Client: The target is an HTH arsR-type domain-containing protein from Persicobacteraceae.

Target sequence: MSEQTNHEELLTAEQEANLEKAANMIKSIANPIRLGIVWLLKDGKEMSVSELHKGMGLDQGMVSHYIARMKAQGILNCRKEGKKNLYYIEHKKILNVFKCMKI

Starting binder: SVLEKVEDLLFELVYKGNELLARFLARLMVEILGDKEKVKRIAKRAIKRAEKFVKEKGDKYVDLEEVKKIGENVLKEIN

Computed backbone of the complex, before any changes:
Amino acid sequence: MSEQTNHEELLTAEQEANLEKAANMIKSIANPIRLGIVWLLKDGKEMSVSELHKGMGLDQGMVSHYIARMKAQGILNCRKEGKKNLYYIEHKKILNVFKCMKI
Amino acid sequence: SVLEKVEDLLFELVYKGNELLARFLARLMVEILGDKEKVKRIAKRAIKRAEKFVKEKGDKYVDLEEVKKIGENVLKEIN
């Protein structure tokens, strides 16, 4: 007799991929600095590293490191404006986290 | 399994006092699974684990009262 005992874990491939993506997204911002960066970039804002580190009150090298990692993870992207890069939220679904705040 | 991964993540978010992300994860689970009762079962397990963890290991991040409040708000998000 086959033991297909994990019927509660029978997910479509799409559901499984989407849950993994959701978990990875939450893990990527389960850090106060990363969440702060997302907060500053909400509402379609685009900001340079210089503007972000000043807005957060943190060392620019530190903020640049977080931005680079978040870009590599597909959370952020950038576009050139003159000699500087402006960062923005590419993975816009992440902004729905703030709808849970009720403030 | 991925369901175990998301339950573990929800457990961690709750006992660490990350209410915002715990509620967000619950909302995403409902959207993806389309099954509020399944999500409630997973969330209730995660919340109970968080309550037990704080009772046994102490309130390093938030106390038991706050964990219970967060759990109630996570369950409300599912409804």
């Amino acid at each position: 007799m086959s033991e297909q005992t994990n019927h509660e874990e029978l997910l479509t491939a799409e559901q499984e991929a989407n849950l993994e993506k959701a978990a990875n997204m939450i893990k990527s911002i389960a850090n106060p600095i990363r969440l702060g960066i997302v907060w500053l970039l909400k509402d379609g804002k685009e900001m340079s590293v210089s503007e972000l580190h000043k807005g957060m009150g943190l060392d620019q090298g530190m903020v640049s490191h977080y931005i680079a990692r978040m870009k590599a993870q597909g959370i952020l992207n950038c576009r050139k404006e003159g000699k500087k890069n402006l960062y923005y939220i590419e993975h816009k679904k992440i902004l729905n986290v703030f709808k849970c705040m009720k403030i | 399994s991925v369901l175990e991964k998301v339950e573990d993540l929800l457990f961690e978010l709750v006992y660490k006092g990350n209410e915002l992300l715990a509620r967000f994860l619950a909302r995403l689970m409902v959207e993806i699974l389309g099954d509020k009762e399944k999500v409630k079962r997973i969330a209730k397990r995660a919340i109970k684990r968080a309550e037990k963890f704080v009772k046994e290991k102490g309130d390093k991040y938030v106390d038991l009262e706050e964990v219970k409040k967060i759990g109630e708000n996570v369950l409300k998000e599912i409804n």

Consultant: Every structure and binding outcome here is predicted by computation, not measured.

Client: What do the binder replacements N18L, L20I and E77I do?

Consultant: This variant is predicted to bind better and becomes the incumbent, the design that further replacements build on. Binder Asn18 has no stable contact, whereas leucine reaches target Ala30, Asn31 and Pro32, plausibly burying nonpolar surface. Binder position 20 narrows from a patch spanning target Val97 to Met101 to Phe98 alone, and position 77 stops grazing target Cys100.

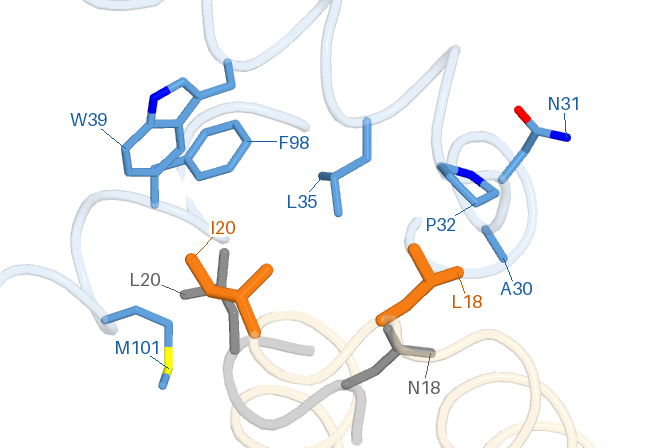
L20I and N18L near target Ala30, Pro32 and Phe98, with old side chains gray, new ones orange and target residues blue. Throughout, dashed lines are the polar contacts of just the one model drawn; the text counts only contacts that most of the models share.

Client: What about E12V with K16L?

Consultant: Predicted binding is far worse, and the binder cannot be placed reliably. In the incumbent, Glu12 forms a salt bridge with target Lys27, and binder Lys16 hydrogen-bonds to the backbone of target Ala30. Hydrocarbon side chains can do neither, which may explain the loss.

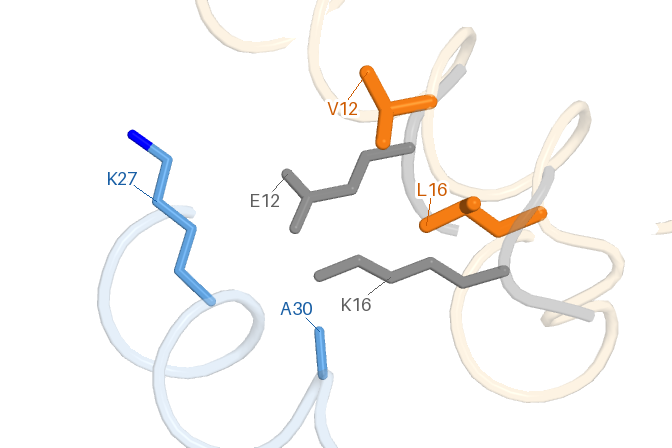
E12V and K16L beside target Lys27 and Ala30.

Client: And L18N with R27M?

Consultant: The pair is predicted to bind worse. Restoring binder Asn18 gives up target Ala30, Asn31 and Pro32, and the salt bridge to target Lys27 also disappears. Binder position 27 only brushes target Cys100 either way, so the lost leucine is the likelier cause.

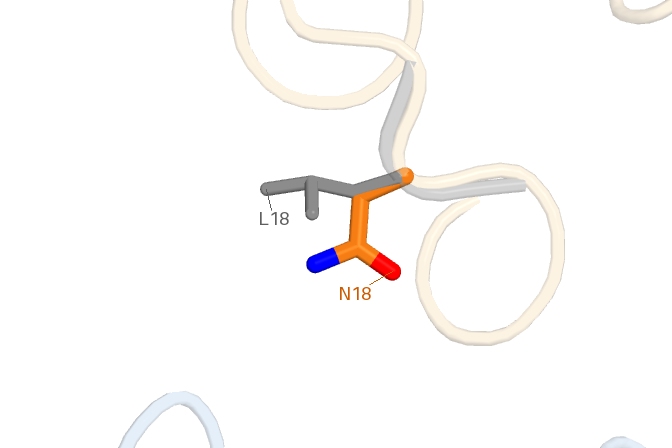
L18N, with the old binder laid onto the new pose and no target residue near enough to draw.

Client: How do L13F and L21G fare?

Consultant: Far worse in predicted binding, with no trustworthy arrangement of the complex. The incumbent's Leu13 rests against target Ile26 and Ala30, while its Leu21 nestles among target Ile26, Ile29, Leu35 and Val97. Glycine would leave that hydrophobic patch unfilled, and phenylalanine might crowd its edge.

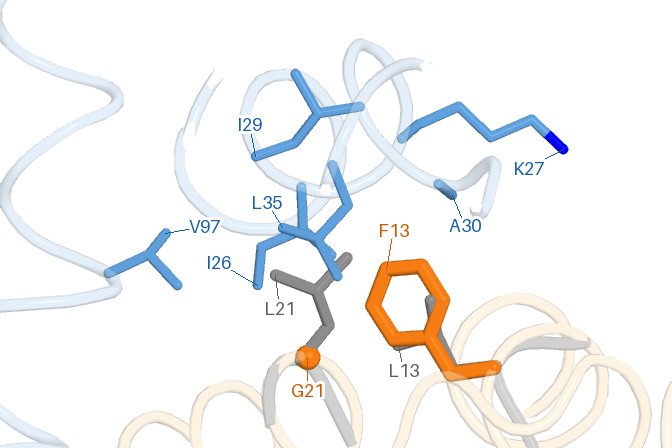
L21G and L13F laid onto the incumbent's pose, near target Ile26, Ile29, Leu35 and Val97.

Client: What happens with R27M and K44R?

Consultant: This variant is expected to bind better, and both replacements are kept. Where binder Arg27 grazes target Cys100, methionine lies against target Met101, a reasonable nonpolar match. Binder position 44 has no lasting contact either way. This strengthens the suspicion that L18N caused the earlier setback with R27M.

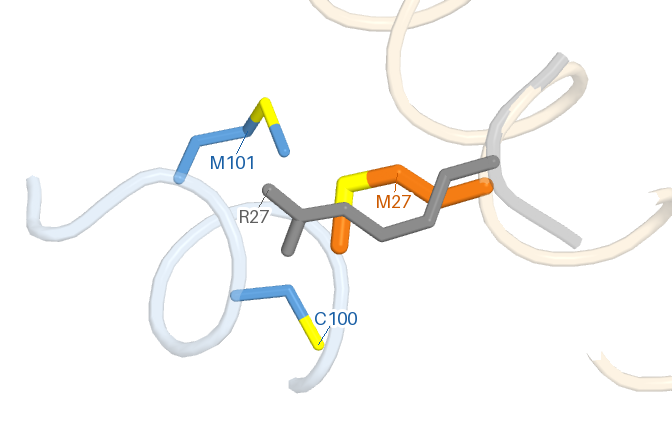
R27M beside target Cys100 and Met101.

Client: How about L3Q, L18Y and L21I?

Consultant: Together they are predicted to bind far worse. Binder position 3 lets go of target Leu11, and binder Ile21 misses target Ile29 and Val97, perhaps because isoleucine branches closer to the backbone. Binder Tyr18 still covers target Ala30 and Pro32. No single replacement can be blamed.

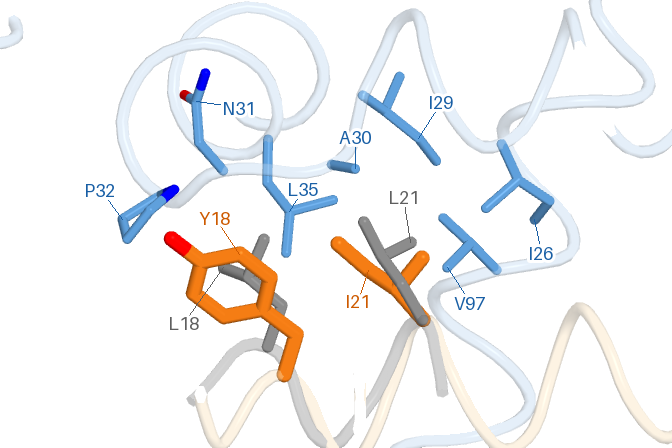
L21I and L18Y near target Ile26, Ile29, Pro32 and Val97.

Client: And F11M with L18N?

Consultant: Modelled binding is far worse. Binder position 11 makes no consistent contact before or after, while binder Asn18 again abandons target Ala30 and Pro32. Polar links to target Asn24 and Lys27 vanish too. The repetition suggests that the loop leucine helps seat the binder.

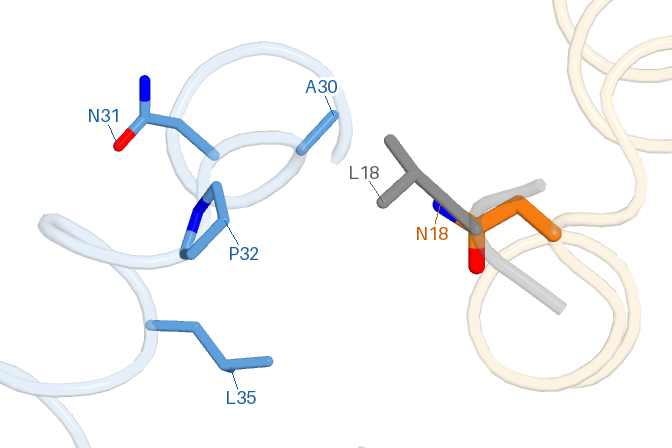
L18N near target Ala30, Asn31 and Pro32.

Client: What comes of L28Q and D59A?

Consultant: They are predicted to bind better, giving a new incumbent. Binder Leu28 only skims target Ala22 and Ile26, whereas glutamine settles against that alanine. Binder position 59 has no stable contact in either form. So modest a contact change does not clearly explain the gain.

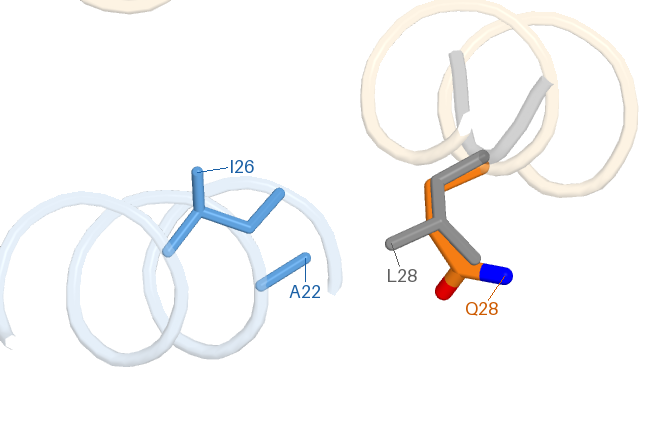
L28Q beside target Ala22 and Ile26.

Client: What about L13V, L21M and Q28R?

Consultant: The prediction is far worse binding. The binder's shorter Val13 scarcely reaches target Ile26 and Ala30, its Met21 trades target Val97 for Ala30, and its Arg28 merely grazes target Ala22. Looser packing across the hydrophobic center is a plausible reason.

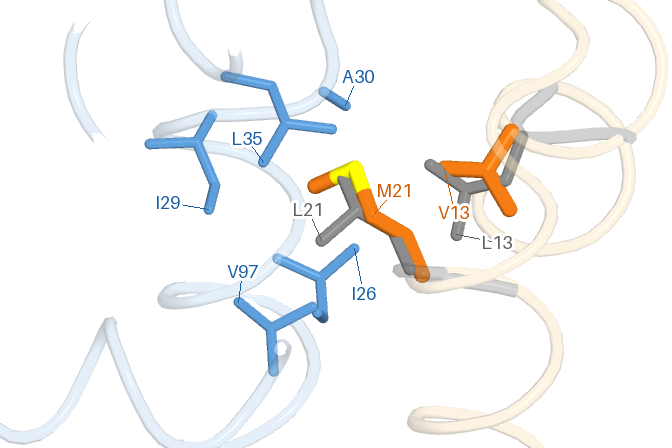
L21M and L13V near target Ile26, Ala30 and Val97.

Client: And I32L with I77V?

Consultant: That variant is computed to bind worse. Binder Leu32 keeps the backbone hydrogen bond to target Gln15 and still meets target Asn18 and Leu19, but no longer nestles against the glutamine. Binder Gln28 also loses target Ala22. Binder position 77 has no regular contact either way, so isoleucine's shape at 32 probably matters.

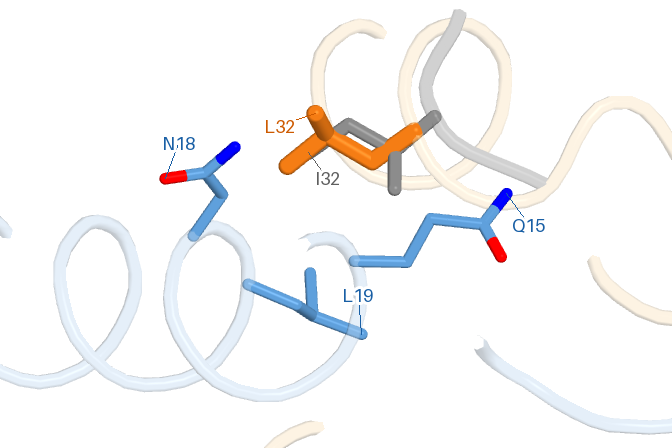
I32L beside target Gln15, Asn18 and Leu19.

Client: How do L21R, I32M and L33M do?

Consultant: They are predicted to bind far worse, and no dependable pose emerges. Arginine would bring a charge into the nonpolar patch that binder Leu21 fills, which is usually costly. The methionines also replace residues that hold target Leu19, so they may contribute.

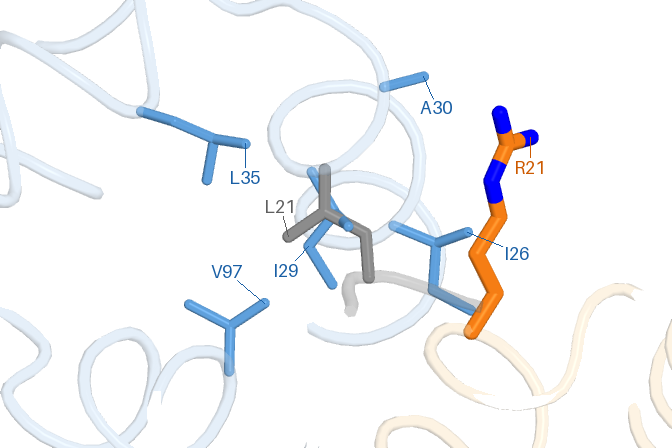
L21R near target Ile26, Ile29, Leu35 and Val97.

Client: What of V2E, V6L and F24L?

Consultant: Expected binding is far worse. The ring of binder Phe24 spans target Met25, Ile26, Asn96, Val97 and Cys100, and leucine retains only the valine. Binder Glu2 also sits near target Glu20, where like charges may repel. Binder Leu6 gains firmer contact with target Leu19, evidently without compensating.

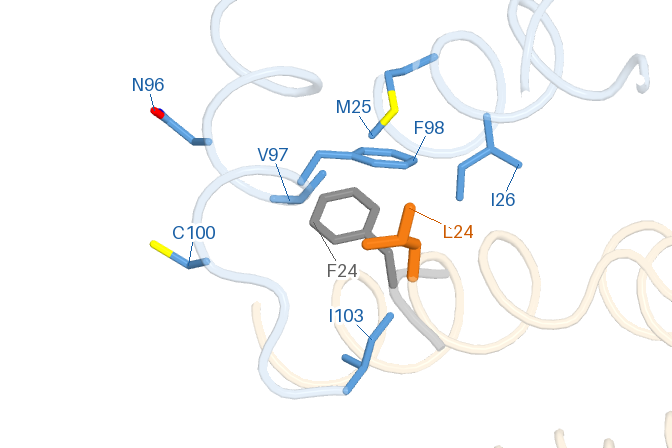
F24L near target Met25, Ile26, Val97 and Cys100.

Client: And L21E with K38V?

Consultant: This pair is predicted to bind far worse. Binder Glu21 only skirts the patch around target Ile26, Ile29 and Leu35, probably because burying a carboxylate is unfavorable. The polar links to target Lys27 and Ala30 are lost as well. Binder position 38 lacks a persistent contact in both designs.

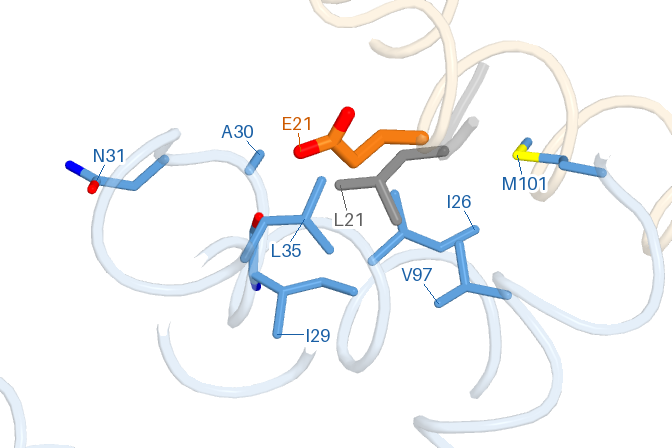
L21E near target Ile26, Ile29, Leu35 and Val97.

Client: What do L9Q, I20M and L25F give?

Consultant: Far worse predicted binding. Binder Gln9 loses target Ala23, and binder Met20 loses target Phe98. Binder Phe25 spreads from target Ile26 onto Ala22 and Ala23, but binder Leu21 comes off that isoleucine. The larger ring may push its neighbors out of place.

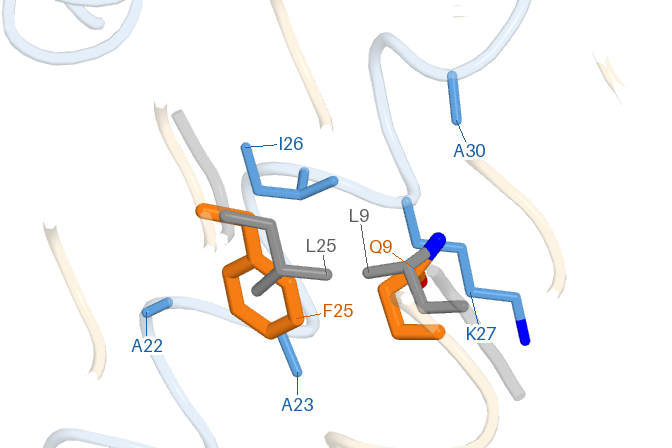
L9Q and L25F near target Ala22, Ala23, Ile26 and Lys27.

Client: How about K16R and L25Y?

Consultant: They are modelled as binding far worse. Binder Arg16 preserves the hydrogen bond to the backbone of target Ala30. Binder Tyr25 adds target Ala22 and Ala23, yet binder Leu13 leaves target Ala30 and the salt bridge to target Lys27 breaks. Again, an aromatic ring here seems too bulky.

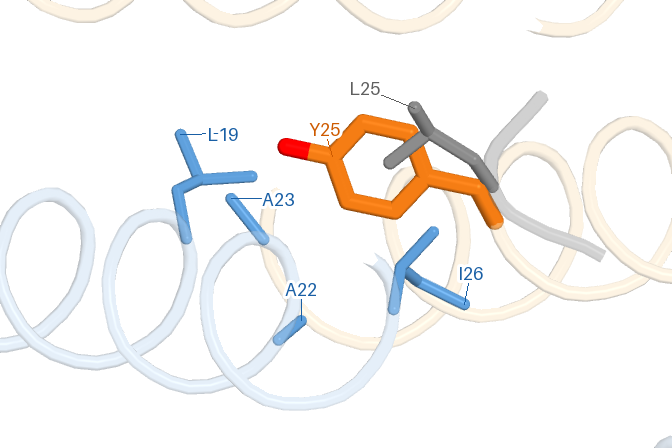
L25Y near target Leu19, Ala22, Ala23 and Ile26.

Client: And L9Q, L21I and M27V?

Consultant: Binding is predicted to be far worse. Binder Gln9 gains a hydrogen bond to the backbone of target Ala23 but leaves target Lys27. Binder Ile21 loses target Ile29, Leu35 and Val97, and binder Val27 loses target Cys100, which the incumbent's methionine now contacts. Both branched replacements may lack the necessary reach.

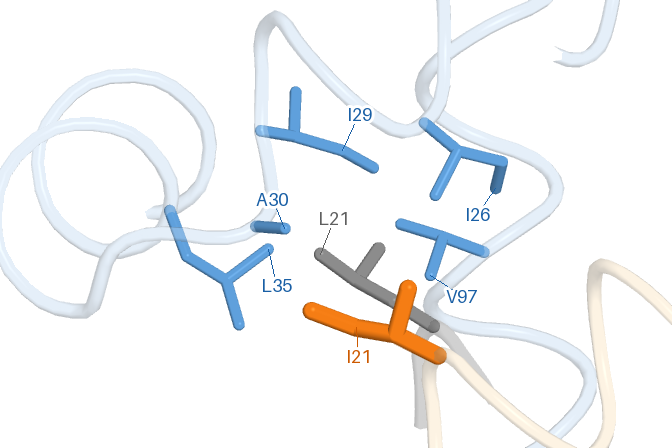
L21I near target Ile26, Ile29, Leu35 and Val97.

Client: What about V2T with F24L?

Consultant: This variant is predicted to bind far worse. Binder Thr2 keeps valine's contacts and adds hydrogen bonds to target Glu16 and Glu20, while binder Leu24 gives up target Met25, Asn96 and Cys100. Both variants carrying F24L fall sharply, which points to the missing ring, although neither isolates it.

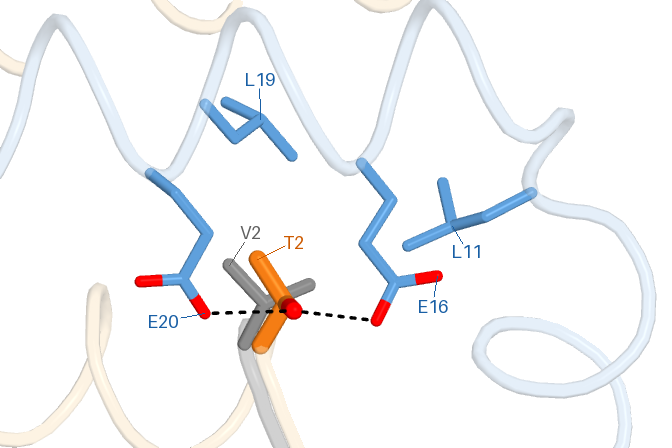
V2T near target Glu16, Leu19 and Glu20.

Client: Which design comes out best overall?

Consultant: The incumbent carrying N18L, L20I, R27M, L28Q, K44R, D59A and E77I. It is predicted to bind far better than the start, with a confidently modelled interface.

Final binder: SVLEKVEDLLFELVYKGLEILARFLAMQMVEILGDKEKVKRIARRAIKRAEKFVKEKGAKYVDLEEVKKIGENVLKIIN

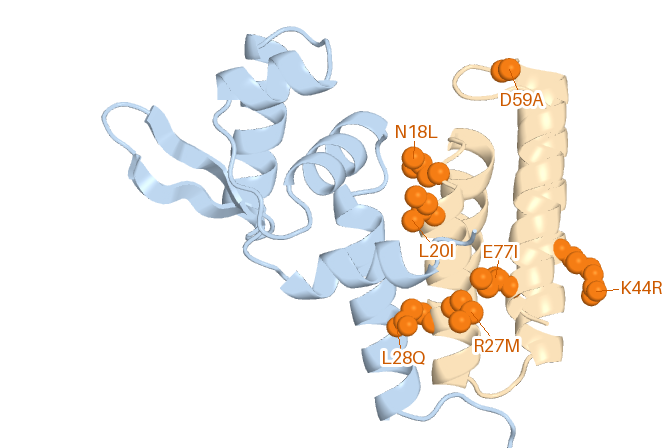
The whole final complex, with the target pale blue, the binder pale orange and side chains that differ from the start as orange spheres.

Client: So what does this target want from a binder?

Consultant: The predictions favor a closely fitted hydrophobic center around target Ile26, built from binder leucines at 9, 13, 21 and 25, with binder Phe24 bridging to the target's Asn96 to Cys100 stretch. Around it, they favor binder Leu18 against target Pro32, binder Ile20 and Met27 along target Phe98 to Met101, binder Gln28 beside target Ala22, and binder Ile32 near target Gln15 and Leu19. At the rim, the binder's Lys5, Glu12 and Lys16 supply polar partners for target Glu20, Lys27 and the Ala30 backbone.

In the binder, they argue against charge or altered shape at 21, aromatic bulk at 25, losing the ring at 24, asparagine at 18, and making 12 and 16 nonpolar together. Because every variant combines replacements, these preferences are inferences, firmest where several variants agree.